A loop valine, met by aromatic, aliphatic and charged binder side chains alike, is the most distinctive residue of this site. It belongs to the target, a putative PIN family toxin component of a toxin-antitoxin system from Candidatus Uhrbacteria.

Target sequence: MAQPPRVILDTSVIIAGLISPHGGSAKVIQACCRGTLLCAVSDSTGDEISRNIDKVGGGVLPGYRALLSSGLGVVNPTSSAVDSFTSFTDPDDAHLLAACDEWEADYLVSLNRKHLLGNERAQSSVRARIITPKKLIEGLGL

Starting design, a 64-residue minibinder: DREELRRLKKLLRDFEFIEFDLEEEVKSDPNNPDAQEMLRKVRRWKRRLKREIRKEKRKIEEEQ

That valine, Val56, forms a nonpolar patch with the target's Ile15, Ala16, Ile19 and Ile53. Binder helix 1 crosses this patch and also reaches the target's acidic Glu48, Asp90, Asp92 and Asp93, while helix 2 covers target Ile19 and Val56. All structures and binding effects described here are computed, not measured.

## Candidate 1: R13H

R13H leaves predicted binding unchanged from the starting design. In binder helix 1, Arg13 forms salt bridges with target Asp90 and Asp93 and rests against His115, whereas the shorter histidine makes no lasting contact. New interactions elsewhere, including a salt bridge from binder Lys10 to target Asp93, may compensate. The starting design remains the running best.

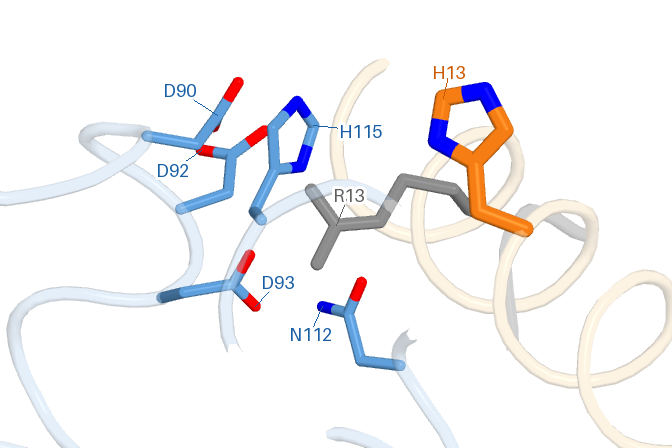
R13H near target Asp90, Asp93 and His115, with the old side chain gray, the new one orange and target residues blue. These views use one predicted model apiece and draw its polar contacts as dashes; only those that persist from model to model count as bonds in the text.

## Candidate 2: D34Y

With D34Y in helix 2, predicted binding is about the same. Binder Asp34 only grazes target His22, and tyrosine settles against it. The added contact with this loop seems to count for little, and the mutation is not kept.

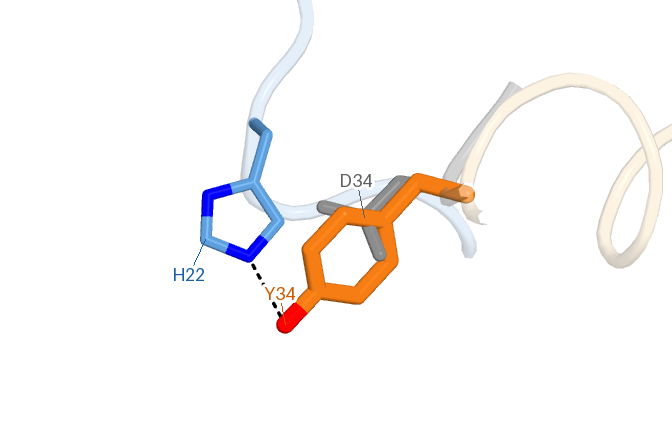
D34Y beside target His22.

## Candidate 3: K10A

Predicted binding is unchanged by K10A in helix 1. Binder Lys10 lies against target Glu48 and Asp92 and forms a salt bridge with the former, while alanine hardly reaches Glu48. The charge pair may only just repay the cost of taking lysine out of water. Lysine is retained.

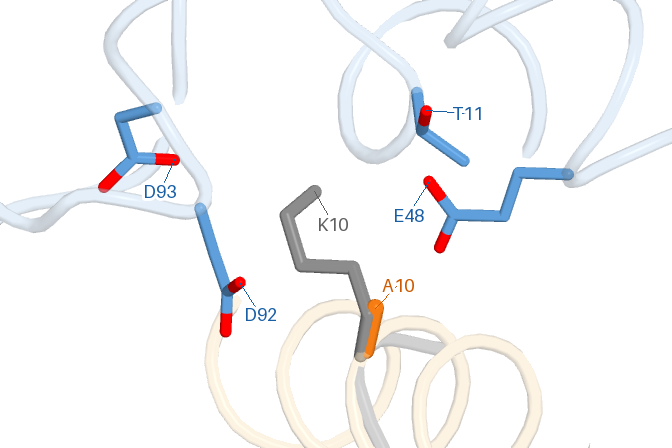
K10A with target Thr11, Glu48, Asp92 and Asp93.

## Candidate 4: I18F

I18F reduces predicted binding. Binder Ile18, in helix 1, fits against target Ser12, Ile15 and Ala16. Phenylalanine keeps Ala16 but trades the others for Ile19, Ser20 and Leu111, and binder Phe17 loses touch with target Lys114. The ring is probably too bulky for the spot isoleucine fills, and contacts gained earlier in the helix do not make up for it. Isoleucine stays.

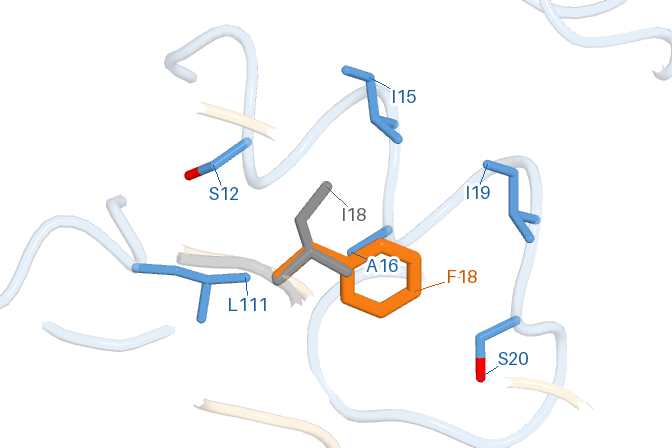
I18F among target Ser12, Ile15, Ala16, Ile19, Ser20 and Leu111.

## Candidate 5: F17Y

F17Y makes no appreciable difference to predicted binding. In helix 1, binder Phe17 leans on the target loop at Leu111, Asn112 and Lys114. Tyrosine exchanges Lys114 for target Ser12 and adds a hydrogen bond to Asn112, which may simply replace one to water. The mutation is set aside.

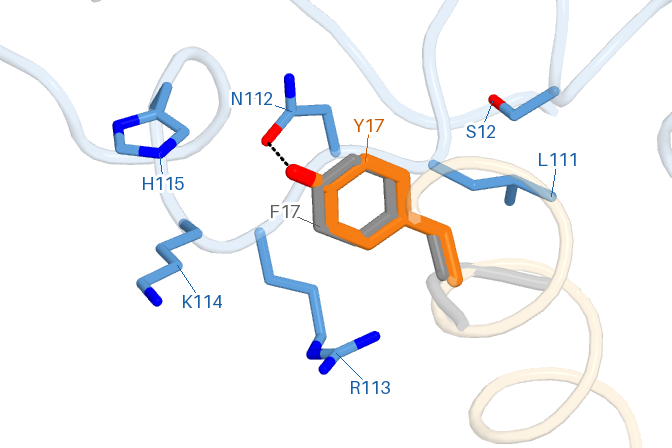
F17Y with target Ser12, Leu111, Asn112 and Lys114.

## Candidate 6: R44L

After R44L in helix 2, predicted binding is unchanged. Neither arginine nor leucine holds a steady contact with the target, which likely explains the indifference. Binder Trp45 picks up a contact with target Gly58, but the running best stays as it is.

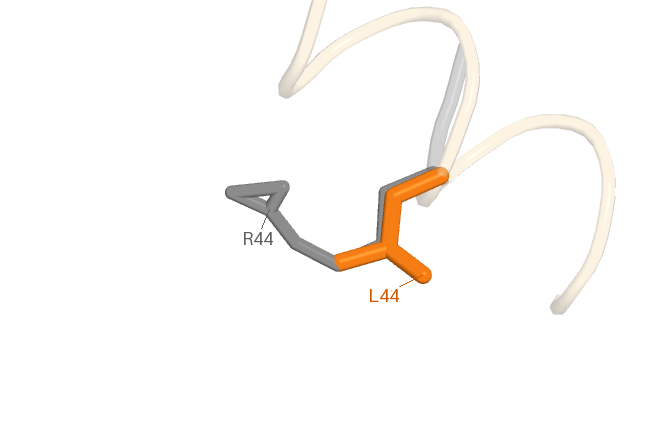
R44L, with no target residue close enough to be drawn.

## Candidate 7: F17H

The F17H mutation leaves predicted binding where it was. Histidine preserves the contacts of binder Phe17 with target Leu111 and Asn112 and gives up Lys114. A smaller, more polar ring appears adequate against this loop, though it is not carried forward.

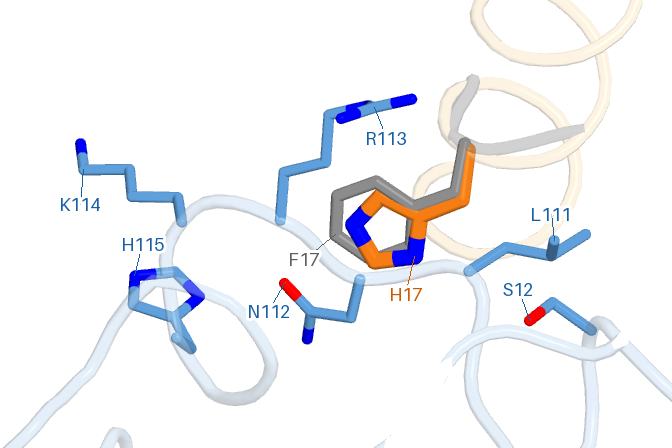
F17H beside the target loop from Leu111 to His115.

## Candidate 8: R7Y

R7Y improves predicted binding. Binder Arg7, early in helix 1, sits against target Arg51, bringing positive charges together. Tyrosine keeps that contact and also spreads onto target Asp47 and Glu48. The gain plausibly comes from relieving repulsion, from the broader packing of a neutral ring, or from both. This candidate becomes the running best, and in it binder Asp34 also rests on target His22.

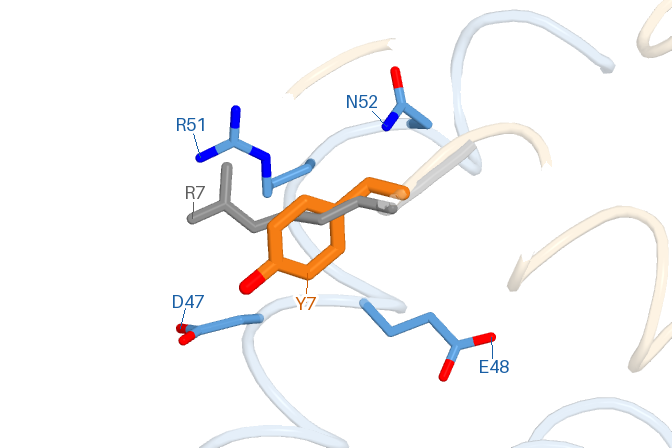
R7Y with target Asp47, Glu48, Arg51 and Asn52.

## Candidate 9: D34V

Added to the R7Y design, D34V leaves predicted binding unchanged. Valine loses the contact between binder Asp34 and target His22. As tyrosine here was also neutral, touching that histidine seems to matter little either way. Aspartate remains.

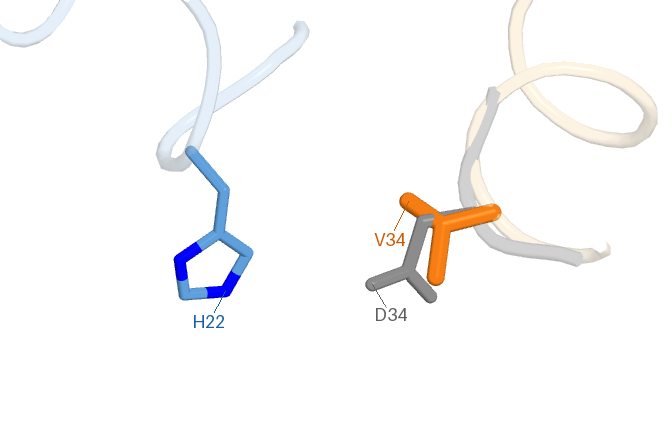
D34V near target His22.

## Candidate 10: E4Q

Predicted binding holds steady with E4Q, near the start of helix 1. In the running best, binder Glu4 forms salt bridges with target Arg51 and Lys55 and a hydrogen bond with Asn52. Neutral glutamine keeps only the hydrogen bond, suggesting that the charge pairs add little on balance. It is not adopted.

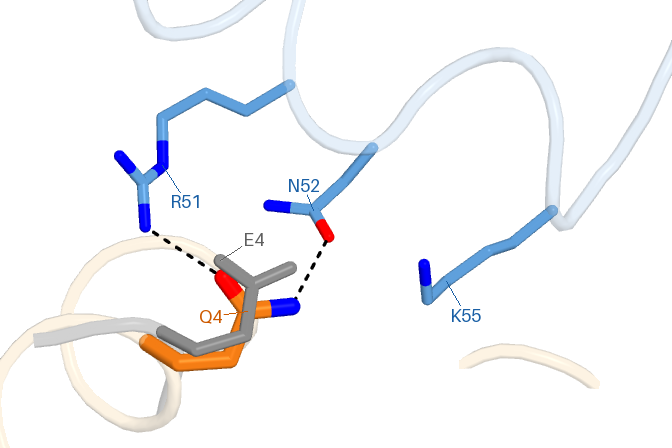
E4Q with target Arg51, Asn52 and Lys55.

## Candidate 11: K10L

With K10L, predicted binding is improved. In the running best, binder Lys10 lies against target Glu48 and Asp92 and hydrogen-bonds to the Asp92 backbone. Leucine drops that bond but keeps the packing. Elsewhere, binder Leu8 and Arg48 gain contacts with target Lys55, and binder Asp14 is no longer close to the like charge of target Asp10, although binder Leu11 loses a backbone hydrogen bond to target Glu48.

Alanine was neutral here in the starting design, so removing the charge is probably not enough. Leucine may work because it supplies nonpolar bulk against the carbon portions of the acidic side chains. The running best now carries R7Y and K10L.

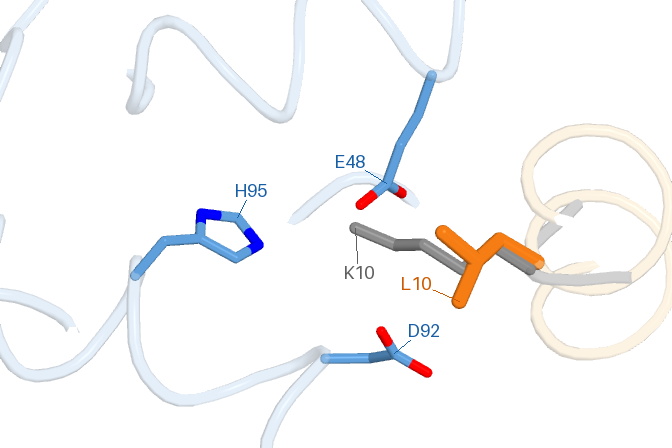
K10L with target Glu48, Asp92 and His95.

## Candidate 12: L49N

L49N greatly reduces predicted binding. Binder Leu49, in helix 2, presses on target Val56, whereas asparagine finds no stable contact. The whole binder shifts, gaining some packing but losing the salt bridges from its Glu4 and Arg6 to target Arg51 and Asp92, respectively. Leucine likely helps seat the binder on the nonpolar patch, and may also support the helix better than polar asparagine. The mutation is discarded.

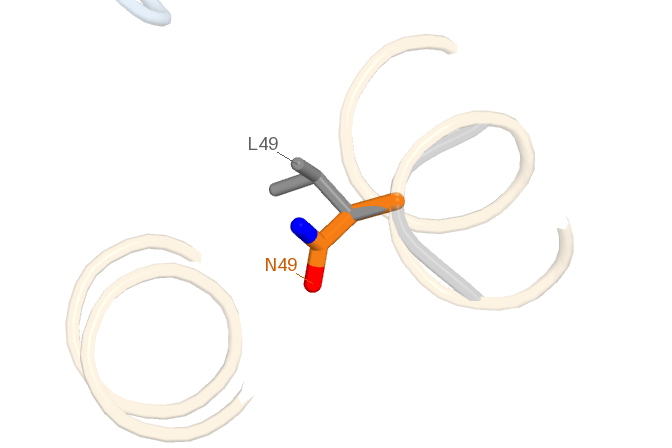
L49N, with the old binder laid onto the new pose and no target residue close enough to be drawn.

## Candidate 13: L8A

Predicted binding is reduced by L8A. Binder Leu8, in helix 1, lies across target Asn52 and Lys55, while alanine only brushes Asn52. Polar contacts rearrange elsewhere, with both gains and losses. The simplest reading is that leucine's bulk provides useful packing even against polar neighbours. Leucine is kept.

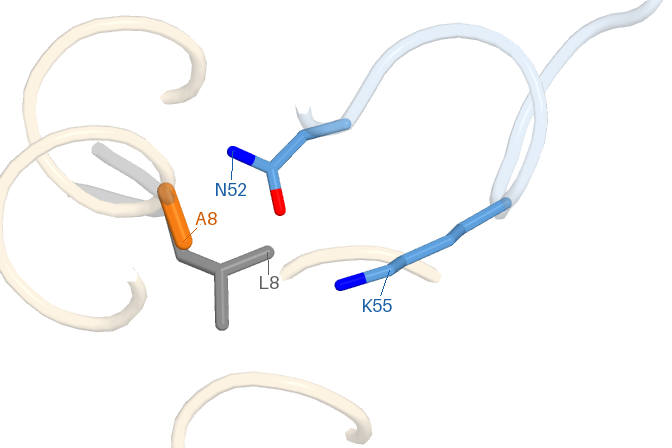
L8A beside target Asn52 and Lys55.

## Candidate 14: F17N

F17N brings no real change in predicted binding. Binder Phe17 now touches target Ser12, Leu111, Asn112 and Lys114, and asparagine retains Leu111 and Asn112. Every residue tried here shares those contacts, so an aromatic ring seems unnecessary. The running best keeps phenylalanine.

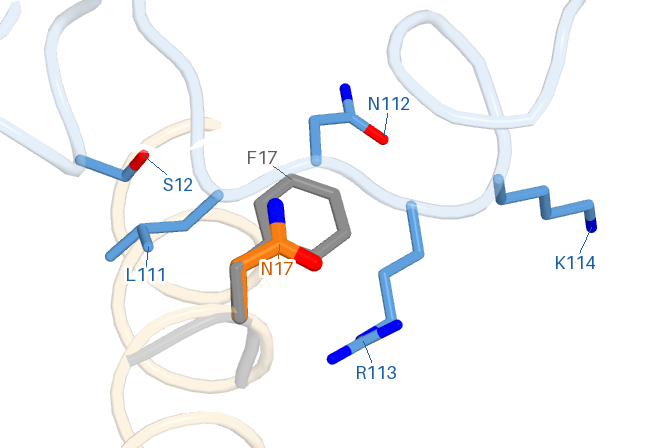
F17N with target Ser12, Leu111, Asn112 and Lys114.

## Candidate 15: M38L

For M38L in helix 2, predicted binding is unchanged. Leucine covers target Ile19 and Ser20 as binder Met38 does, so either nonpolar side chain appears to serve. Binder Arg48 loses its hydrogen bond to the target Lys55 backbone at no evident cost. Methionine stays.

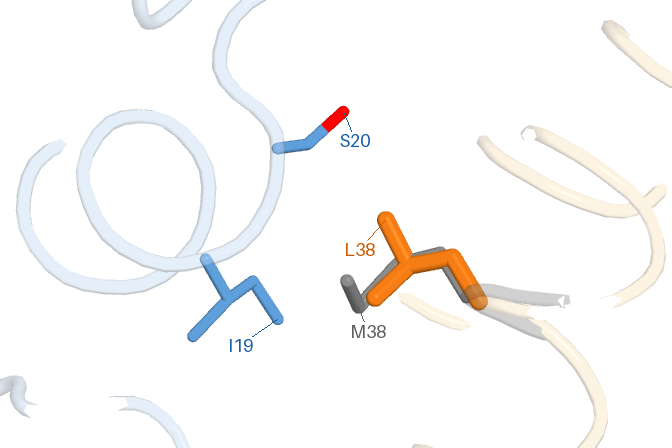
M38L against target Ile19 and Ser20.

## Candidate 16: E25D

E25D leaves predicted binding much the same. Binder Glu25, late in helix 1, forms a salt bridge with target Lys134, and the shorter aspartate still makes it, perhaps because lysine is flexible enough to adjust. The mutation is not carried forward.

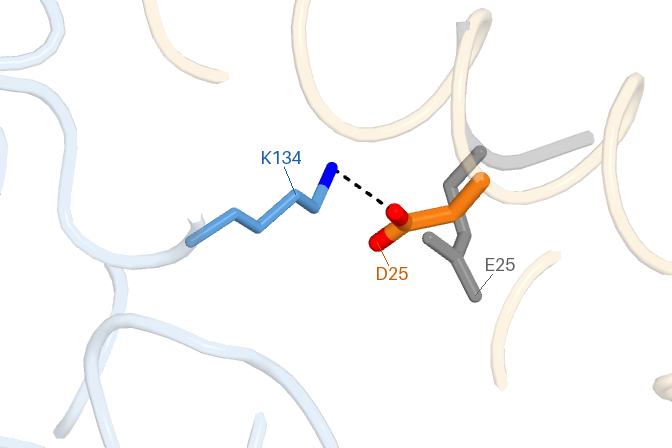
E25D with target Lys134.

## Candidate 17: F20H

Predicted binding is unchanged with F20H in helix 1. Binder Phe20 rests on target Arg113, which histidine only skims. This contact apparently contributes little, and the running best stands.

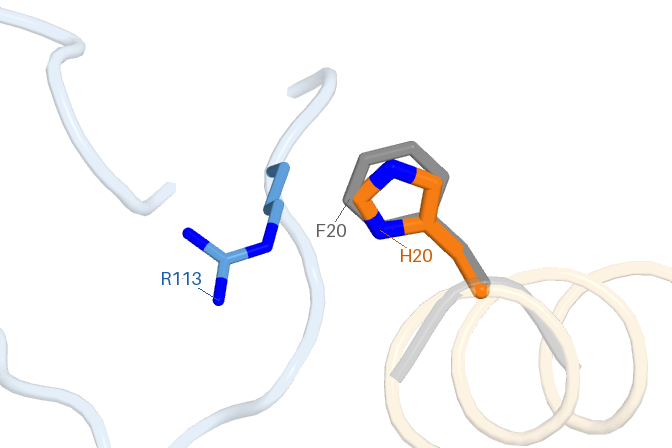
F20H beside target Arg113.

## What the target wants from a binder

The overall best is candidate 11, carrying R7Y and K10L. Its predicted binding is improved over the starting design, and its interface is modelled with confidence.

Final design: DREELRYLKLLLRDFEFIEFDLEEEVKSDPNNPDAQEMLRKVRRWKRRLKREIRKEKRKIEEEQ

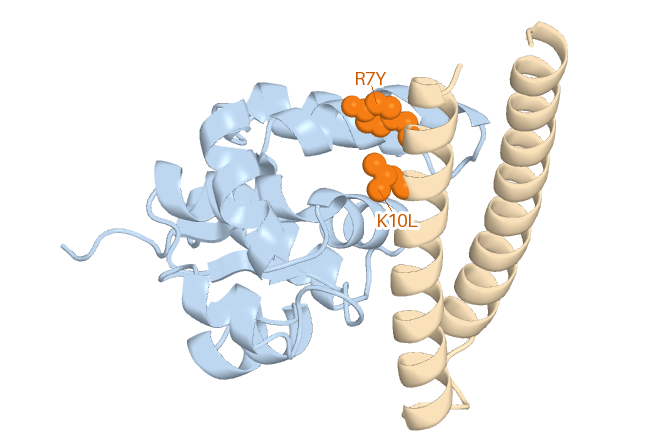
The final complex, with the target pale blue, the binder pale orange and the side chains changed by R7Y and K10L as orange spheres.

The predictions favor well-fitted nonpolar side chains on the target's hydrophobic patch: leucine at binder position 49 against target Val56, and isoleucine at position 18 against target Ser12, Ile15 and Ala16. Binder Leu11, Phe15 and Trp45 also cover this patch, though their contributions are untested. Even where the target is polar, the predictions favor substantial uncharged side chains: tyrosine at binder position 7 against target Asp47, Glu48 and Arg51, leucine at 8 against Asn52 and Lys55, and leucine at 10 against Glu48 and Asp92.

Binder positions 4, 13, 17, 20, 25, 34, 38 and 44 tolerate the mutations tried, and an individual salt bridge or hydrogen bond is a poor guide to predicted binding. The predictions argue against a positive charge at binder position 7 facing target Arg51, a very small side chain at 8, a bulky ring at 18 and, most strongly, a small polar residue at 49.